Scientist: The target is a nuclear transport factor 2 family protein from an unclassified Streptomyces, with this sequence: MHRDRRAALDTVADAFGRAWTDGAWDAYFALYADDFVFEFPSPPLTGRWTGREAVEHRDRWRAMFEAGRLTTTGEDLRLYDGSWVVTCNHGEGVLRGKPYKGLLTSVFHRIDERGRIVEYREFLGGLTKPV

The starting design is a 73-residue minibinder: MTKEELKKYLKEMPEQVKKDIKTFLQYMDVMPLDPRTLKLFNKWLDELKEANPELYKEVIKEYLKFLEEKKKQ

Computed backbone of the complex, before any changes:
Amino acid sequence: MHRDRRAALDTVADAFGRAWTDGAWDAYFALYADDFVFEFPSPPLTGRWTGREAVEHRDRWRAMFEAGRLTTTGEDLRLYDGSWVVTCNHGEGVLRGKPYKGLLTSVFHRIDERGRIVEYREFLGGLTKPV
Amino acid sequence: MTKEELKKYLKEMPEQVKKDIKTFLQYMDVMPLDPRTLKLFNKWLDELKEANPELYKEVIKEYLKFLEEKKKQ
């Protein structure tokens, strides 16, 4: 059964944003399917996980926000393609013991026919700074 | 954004479309070229070509230039 796919994608992107800004992680995690892919394709967190490992790495990723090790300050762009929504987000964090400002992340969420998240892919960009 | 809203945005808001493309390319510049990302953006460009062929002609020039510069990295 197909749903209004665009509305479901906006629900996902909005919940992702509220997890970062309001700490509403439980609401965001509730949108995930039972089986999902969790992936960081590039350094420093390179990996692609499914099953139990996907849950474990998603939990570790959340813990970085709750420990104050990573924050977002805003969403700059949202793009859609089929069952995917892409958000481009700016923020800051601590990587390898150094504070960074101007982190740019591109986050790709894919949903199934029920509107559940079945794939998370995040590119942690390098340092960017105002010129 | 509904499909109808996407078509309207692409056709009727060329300055915002150009700004959004510039923003997306800035994000692509700080990450590796991933074929899955390129496929997604190419599909988006197909929607632009259908909705606003004149703007597409301008945008594709910028995109190809970006790809050339990115390959030098």

How does it sit?

Colleague: All structures and binding outcomes here are computed rather than measured. The binder's second and third helices lie across the target's strands. Binder F24, Y27, L40 and W44 cover a largely hydrophobic surface that includes target L77, L79, C88, L104 and F108. The loop between those helices meets target F123, and binder M1 reaches the helix carrying target R6 and D10.

Scientist: With that as the parent sequence, what does D20V do?

Colleague: It is predicted to destabilize the complex severely. D20, in the binder's second helix, rests against target L77. Valine might seem a natural partner for leucine, yet the mutant has no reliable placement.

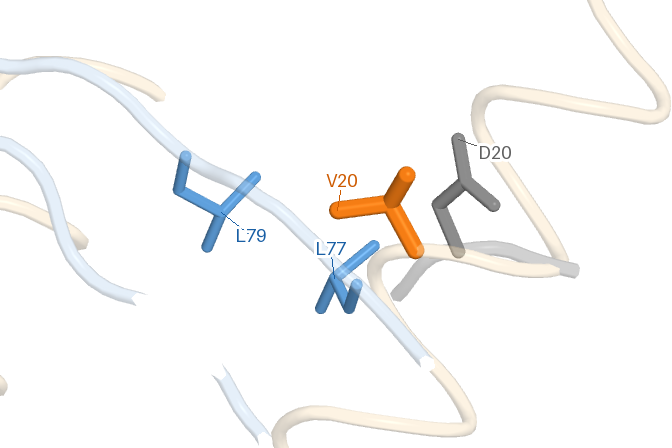
D20V laid onto the parent's pose near target L77 and L79, with the old side chain gray, the new one orange and target residues blue. These views use one predicted model apiece and draw its polar contacts as dashes; the description keeps to bonds found in a majority of the models.

Scientist: And the larger isoleucine, D20I?

Colleague: Predicted binding is far weaker, again without a dependable pose. The one contact with target L77 doesn't explain this, though both substitutes remove a charge and branch near the backbone, which helices tolerate poorly.

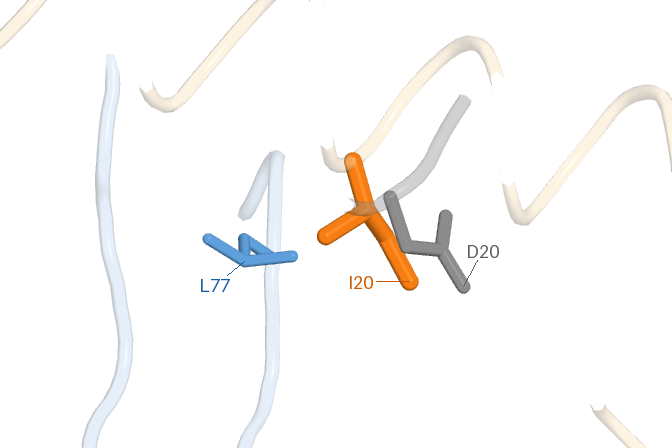
D20I beside target L77.

Scientist: What about R36S/W44F in the third helix?

Colleague: The pair is predicted to diminish binding sharply. Binder R36 forms a salt bridge with target E39, despite nearby positive R48 and R121, while binder W44 covers target L79. Both side chains shrink and the pose becomes uncertain, so neither can be blamed alone.

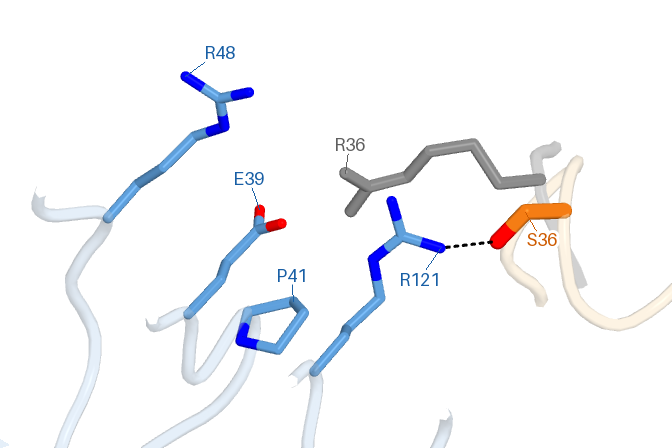
R36S with target E39, P41, R48 and R121.

Scientist: How does Y27F fare?

Colleague: Predicted binding is much weaker. Binder Y27 lies against target C88, L104 and T105 and hydrogen-bonds to D76 and the backbone of N89. Removing just its hydroxyl leaves no trustworthy pose, suggesting that those bonds help locate the second helix.

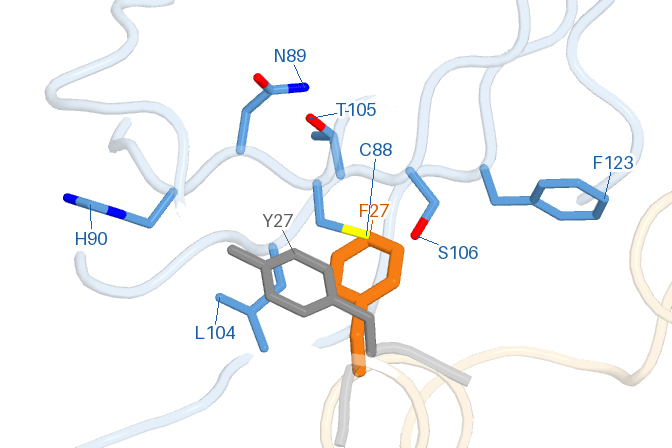
Y27F laid onto the parent's pose near target C88, N89 and L104.

Scientist: And L6Q, in the first helix?

Colleague: This mutation is predicted to stabilize the complex. Binder L6 only grazes target R6, whereas glutamine hydrogen-bonds to it. That polar pairing plausibly outweighs a lost contact between binder L40 and target W84. The L6Q mutant becomes the parent sequence.

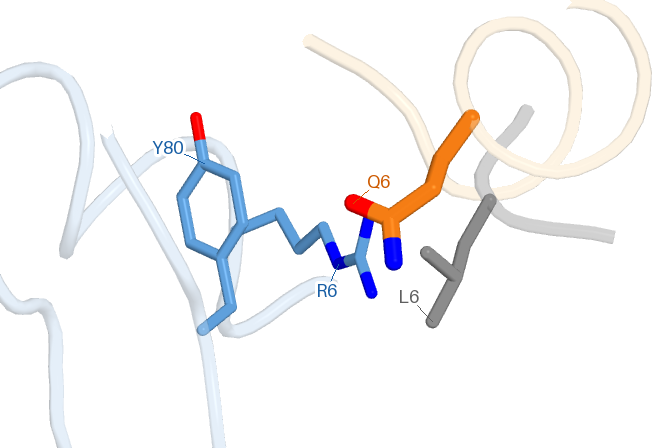
L6Q with target R6 and Y80.

Scientist: What does Y27L do on that parent?

Colleague: It is predicted to destabilize the complex greatly. Leucine offers neither the ring nor the hydrogen bonds to target D76 and N89, and no clear pose emerges. Hydrophobicity alone seems insufficient here.

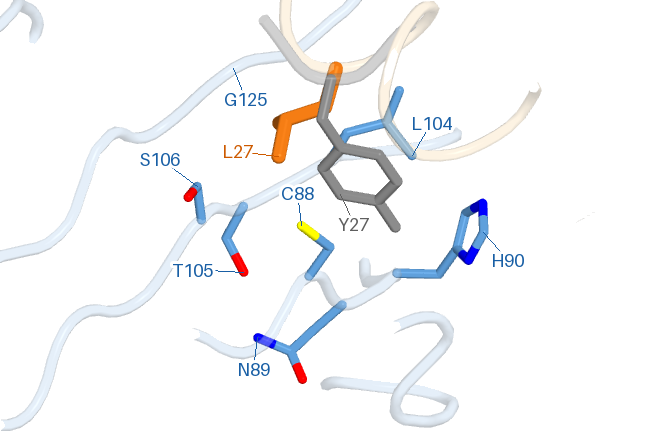
Y27L near target C88, N89 and L104.

Scientist: What about Q6V?

Colleague: Predicted binding becomes far weaker. The hydrogen bond to target R6 disappears, and the short, nonpolar valine makes no consistent contact with the target.

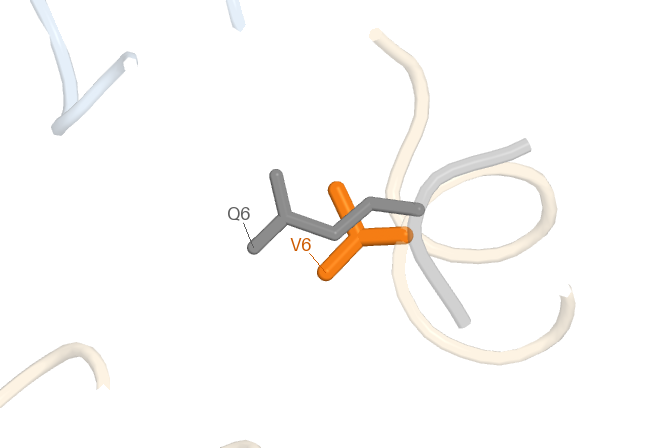
Q6V, with the parent laid onto the mutant's pose and no target residue close enough to draw.

Scientist: And Q6T/W44Y?

Colleague: Together they are predicted to diminish binding. Threonine still hydrogen-bonds to target R6, and tyrosine still meets target L79 as tryptophan does. With both interactions kept, the contacts don't explain the decline or show which mutation causes it.

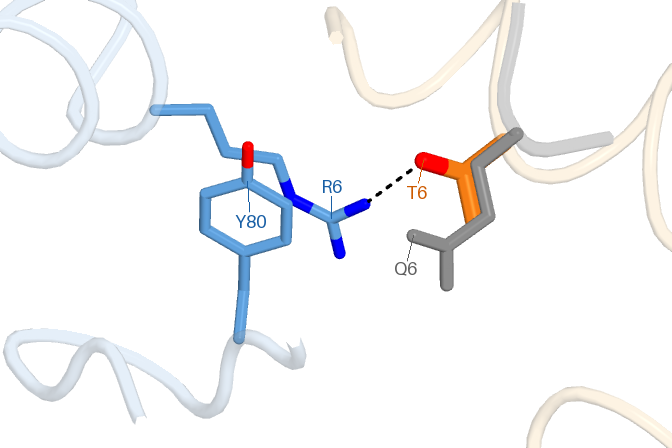
Q6T with target R6 and Y80.

Scientist: How about an aromatic ring, with D20F?

Colleague: Predicted binding is much weaker, and the placement is unresolved. Phenylalanine isn't branched next to the backbone, so the shared problem at this position may be trading a small, charged residue beside target L77 for a hydrophobic one.

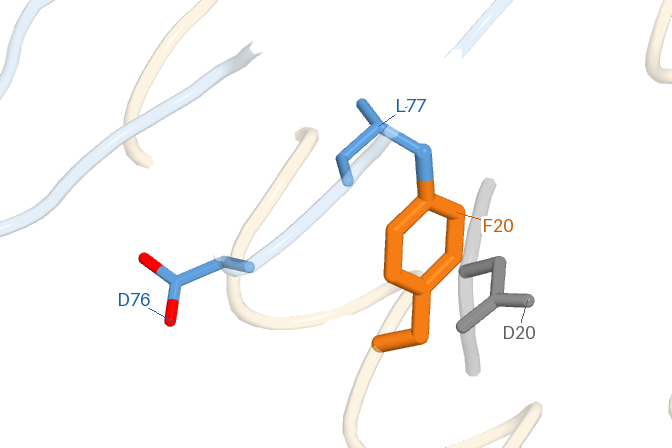
D20F beside target D76 and L77.

Scientist: What happens with Q6M/T37Y?

Colleague: This mutant is predicted to destabilize the complex substantially. Binder T37 touches target F108, and tyrosine adds contact with F123 and a hydrogen bond to S106. However, methionine loses the bond to target R6, and binder L40 leaves target D81. Either mutation could be responsible.

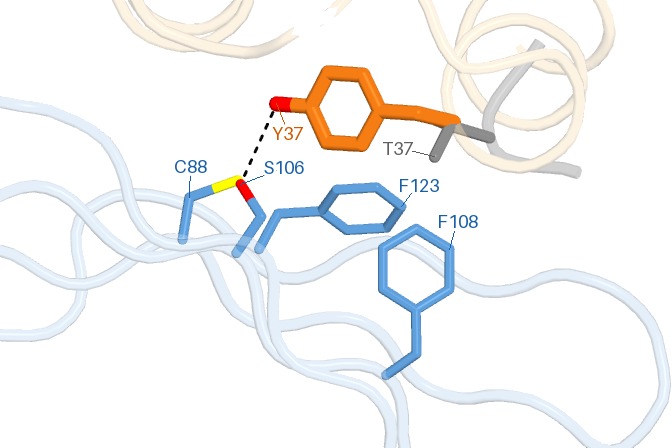
T37Y among target C88, S106, F108 and F123.

Scientist: And M31P, in the connecting loop?

Colleague: It is predicted to diminish binding drastically. Flexible binder M31 lies against target S106 and F123. Proline shortens that reach and constrains the backbone, which may be why no convincing pose remains.

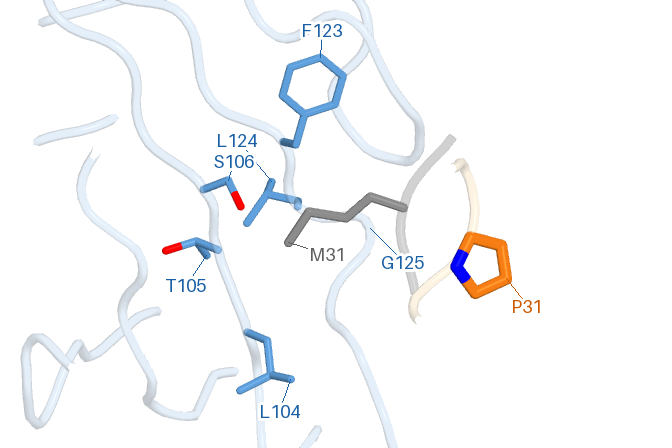
M31P near target S106, F123 and G125.

Scientist: What about M31L/F41V?

Colleague: Predicted binding is far weaker here too. Leucine keeps methionine's contacts and adds target L124 and G125. In the third helix, valine loses F41's light touch on target L79, and neighboring binder L40 loses target F108. Poorer packing there could be the cost, but the two mutations aren't separated.

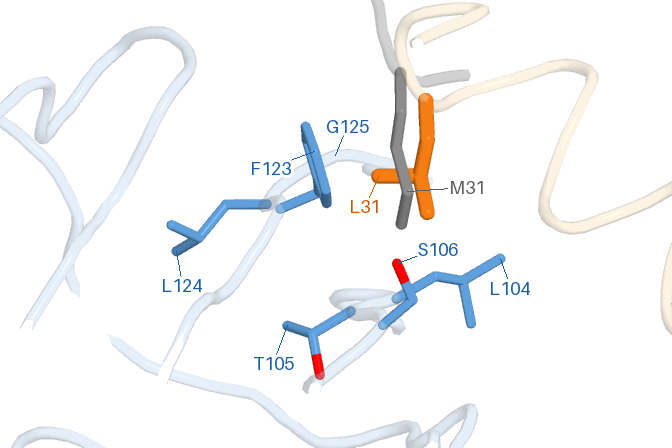
M31L with target S106, F123, L124 and G125.

Scientist: How does Y27N/V30S do?

Colleague: It is predicted to destabilize the complex heavily, and the pose is uncertain. Asparagine can hydrogen-bond but lacks tyrosine's reach and ring. Serine removes the nonpolar surface that binder V30 sets against target L104 and G125. Both losses could contribute.

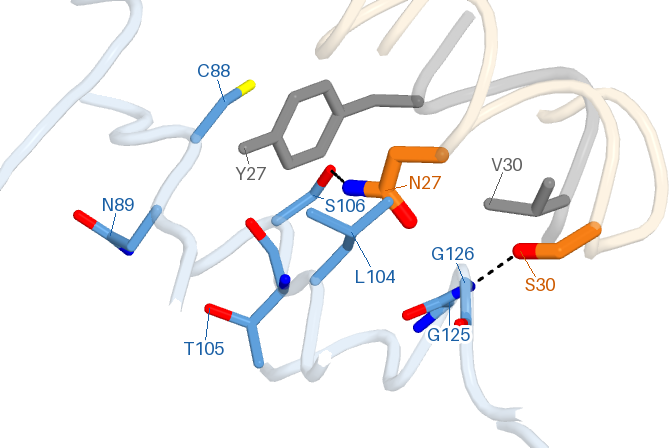
Y27N/V30S near target C88, N89, L104 and G125.

Scientist: What does D20V do now that the parent carries L6Q?

Colleague: Predicted binding is again much weaker, with no settled pose. The added hydrogen bond to target R6 apparently cannot offset replacing the aspartate beside target L77.

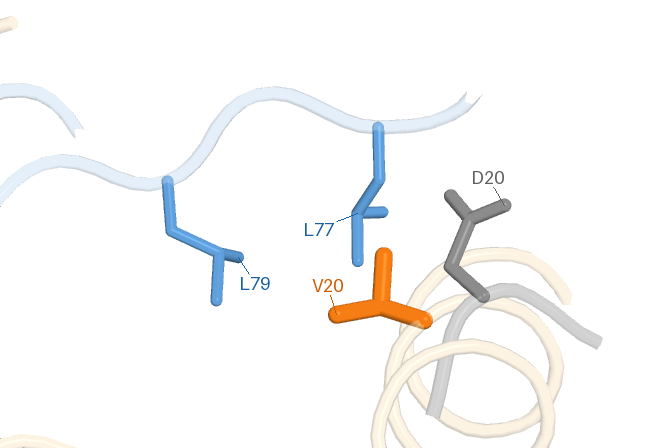
D20V beside target L77 and L79.

Scientist: And E47I?

Colleague: That is predicted to diminish binding severely. In this parent, E47 in the binder's third helix forms a salt bridge with target R6. Isoleucine cannot pair with that charge, which may account for the unreliable placement.

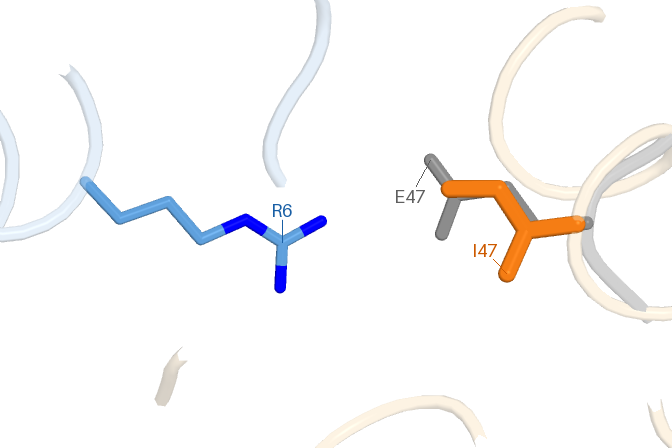
E47I laid onto the parent's pose near target R6.

Scientist: What about K3E/K43N?

Colleague: The pair is predicted to boost binding. Binder K3 sits against target R6, placing two positive residues together, while glutamate reverses that charge and only brushes R6. In the third helix, asparagine keeps K43's contact with target D81 and adds a hydrogen bond. Either change could help, and both join L6Q in the parent sequence.

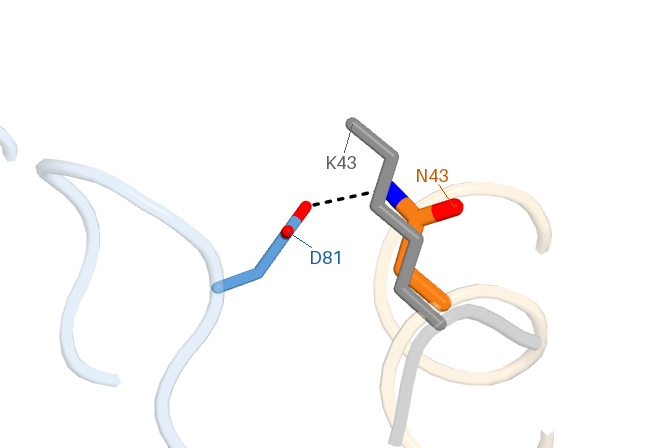
K43N with target D81.

Scientist: How does R36W fare on this parent?

Colleague: Predicted binding is far weaker. Tryptophan contacts target W84, F108 and R121, but gives up the salt bridge to E39. Binder M31 also loses target S106, and binder D34 loses target F123. The charge pair seems worth more than the added bulk.

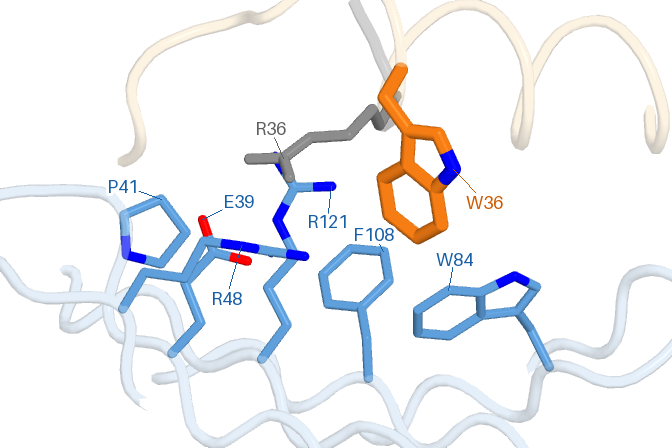
R36W among target E39, W84, F108 and R121.

Scientist: And F24I/T37Q?

Colleague: They are predicted to destabilize the complex greatly. Binder F24 spans target L77, L79 and C88, but isoleucine reaches only L77. Glutamine gains a hydrogen bond to target S106 and contact with F123. Elsewhere, binder Q26 and M31 gain target L104, while binder N43 loses packing against target D81. Losing the ring is a plausible cause, though it isn't isolated.

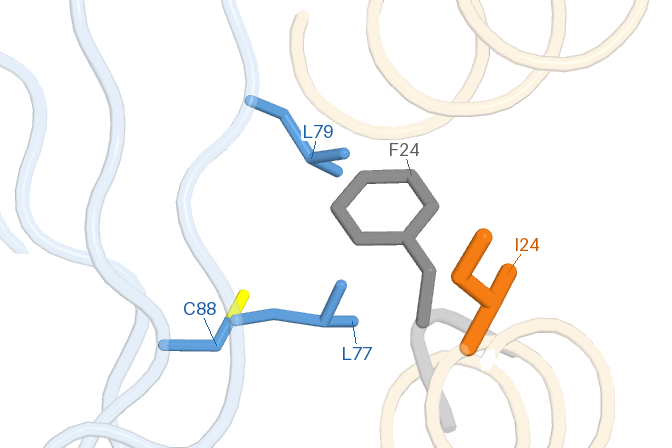
F24I with target L77, L79 and C88.

Scientist: What does M1F do?

Colleague: Predicted binding is weaker. Both residues lie against target Y80 and make backbone hydrogen bonds to target R6, D10 and Y80, so the contacts leave the difference unexplained.

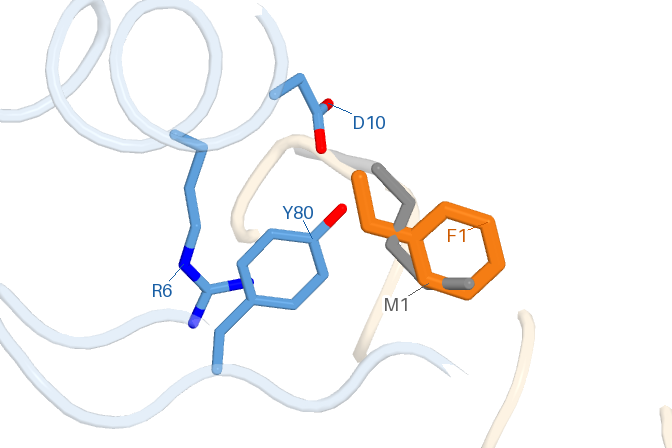
M1F with target R6, D10 and Y80.

Scientist: Which design is best overall?

Colleague: The K3E/L6Q/K43N mutant, whose predicted binding is much stronger than the starting design's, with a confidently modelled interface. Its sequence is: MTEEEQKKYLKEMPEQVKKDIKTFLQYMDVMPLDPRTLKLFNNWLDELKEANPELYKEVIKEYLKFLEEKKKQ

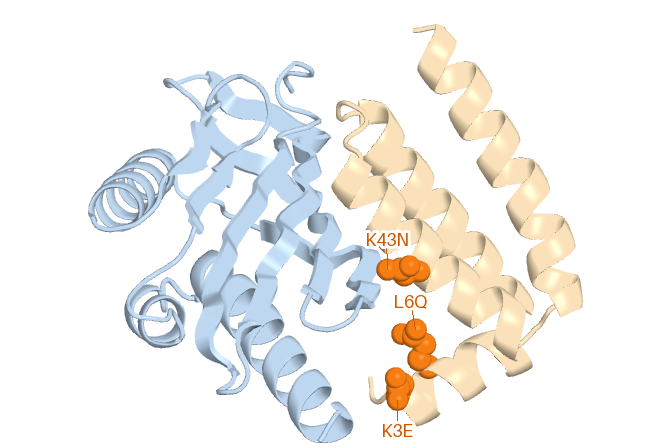
The final complex, with the target pale blue, the binder pale orange and side chains that differ from the start as orange spheres.

Scientist: So what does this target want from a binder?

Colleague: The predictions favor a hydrophobic center held by specific polar contacts. Binder Y27 supplies both a ring and a hydroxyl for target D76 and N89. Binder D20 is best left as aspartate, and R36 and E47 as charged partners for target E39 and R6. Mostly from paired mutations, they also favor keeping aromatic F24, F41 and W44 around target L79, nonpolar V30 and M31 toward target L104 and F123, and a small T37.

At the edges, they favor hydrogen-bonding glutamine at binder position 6, glutamate at 3 together with asparagine at 43, and methionine at 1. They disfavor proline at 31 and hydrophobic replacements for D20, Q6, R36 or E47. Extra contacts alone are a poor guide, since several mutants gain them while losing others and are predicted to bind much more weakly.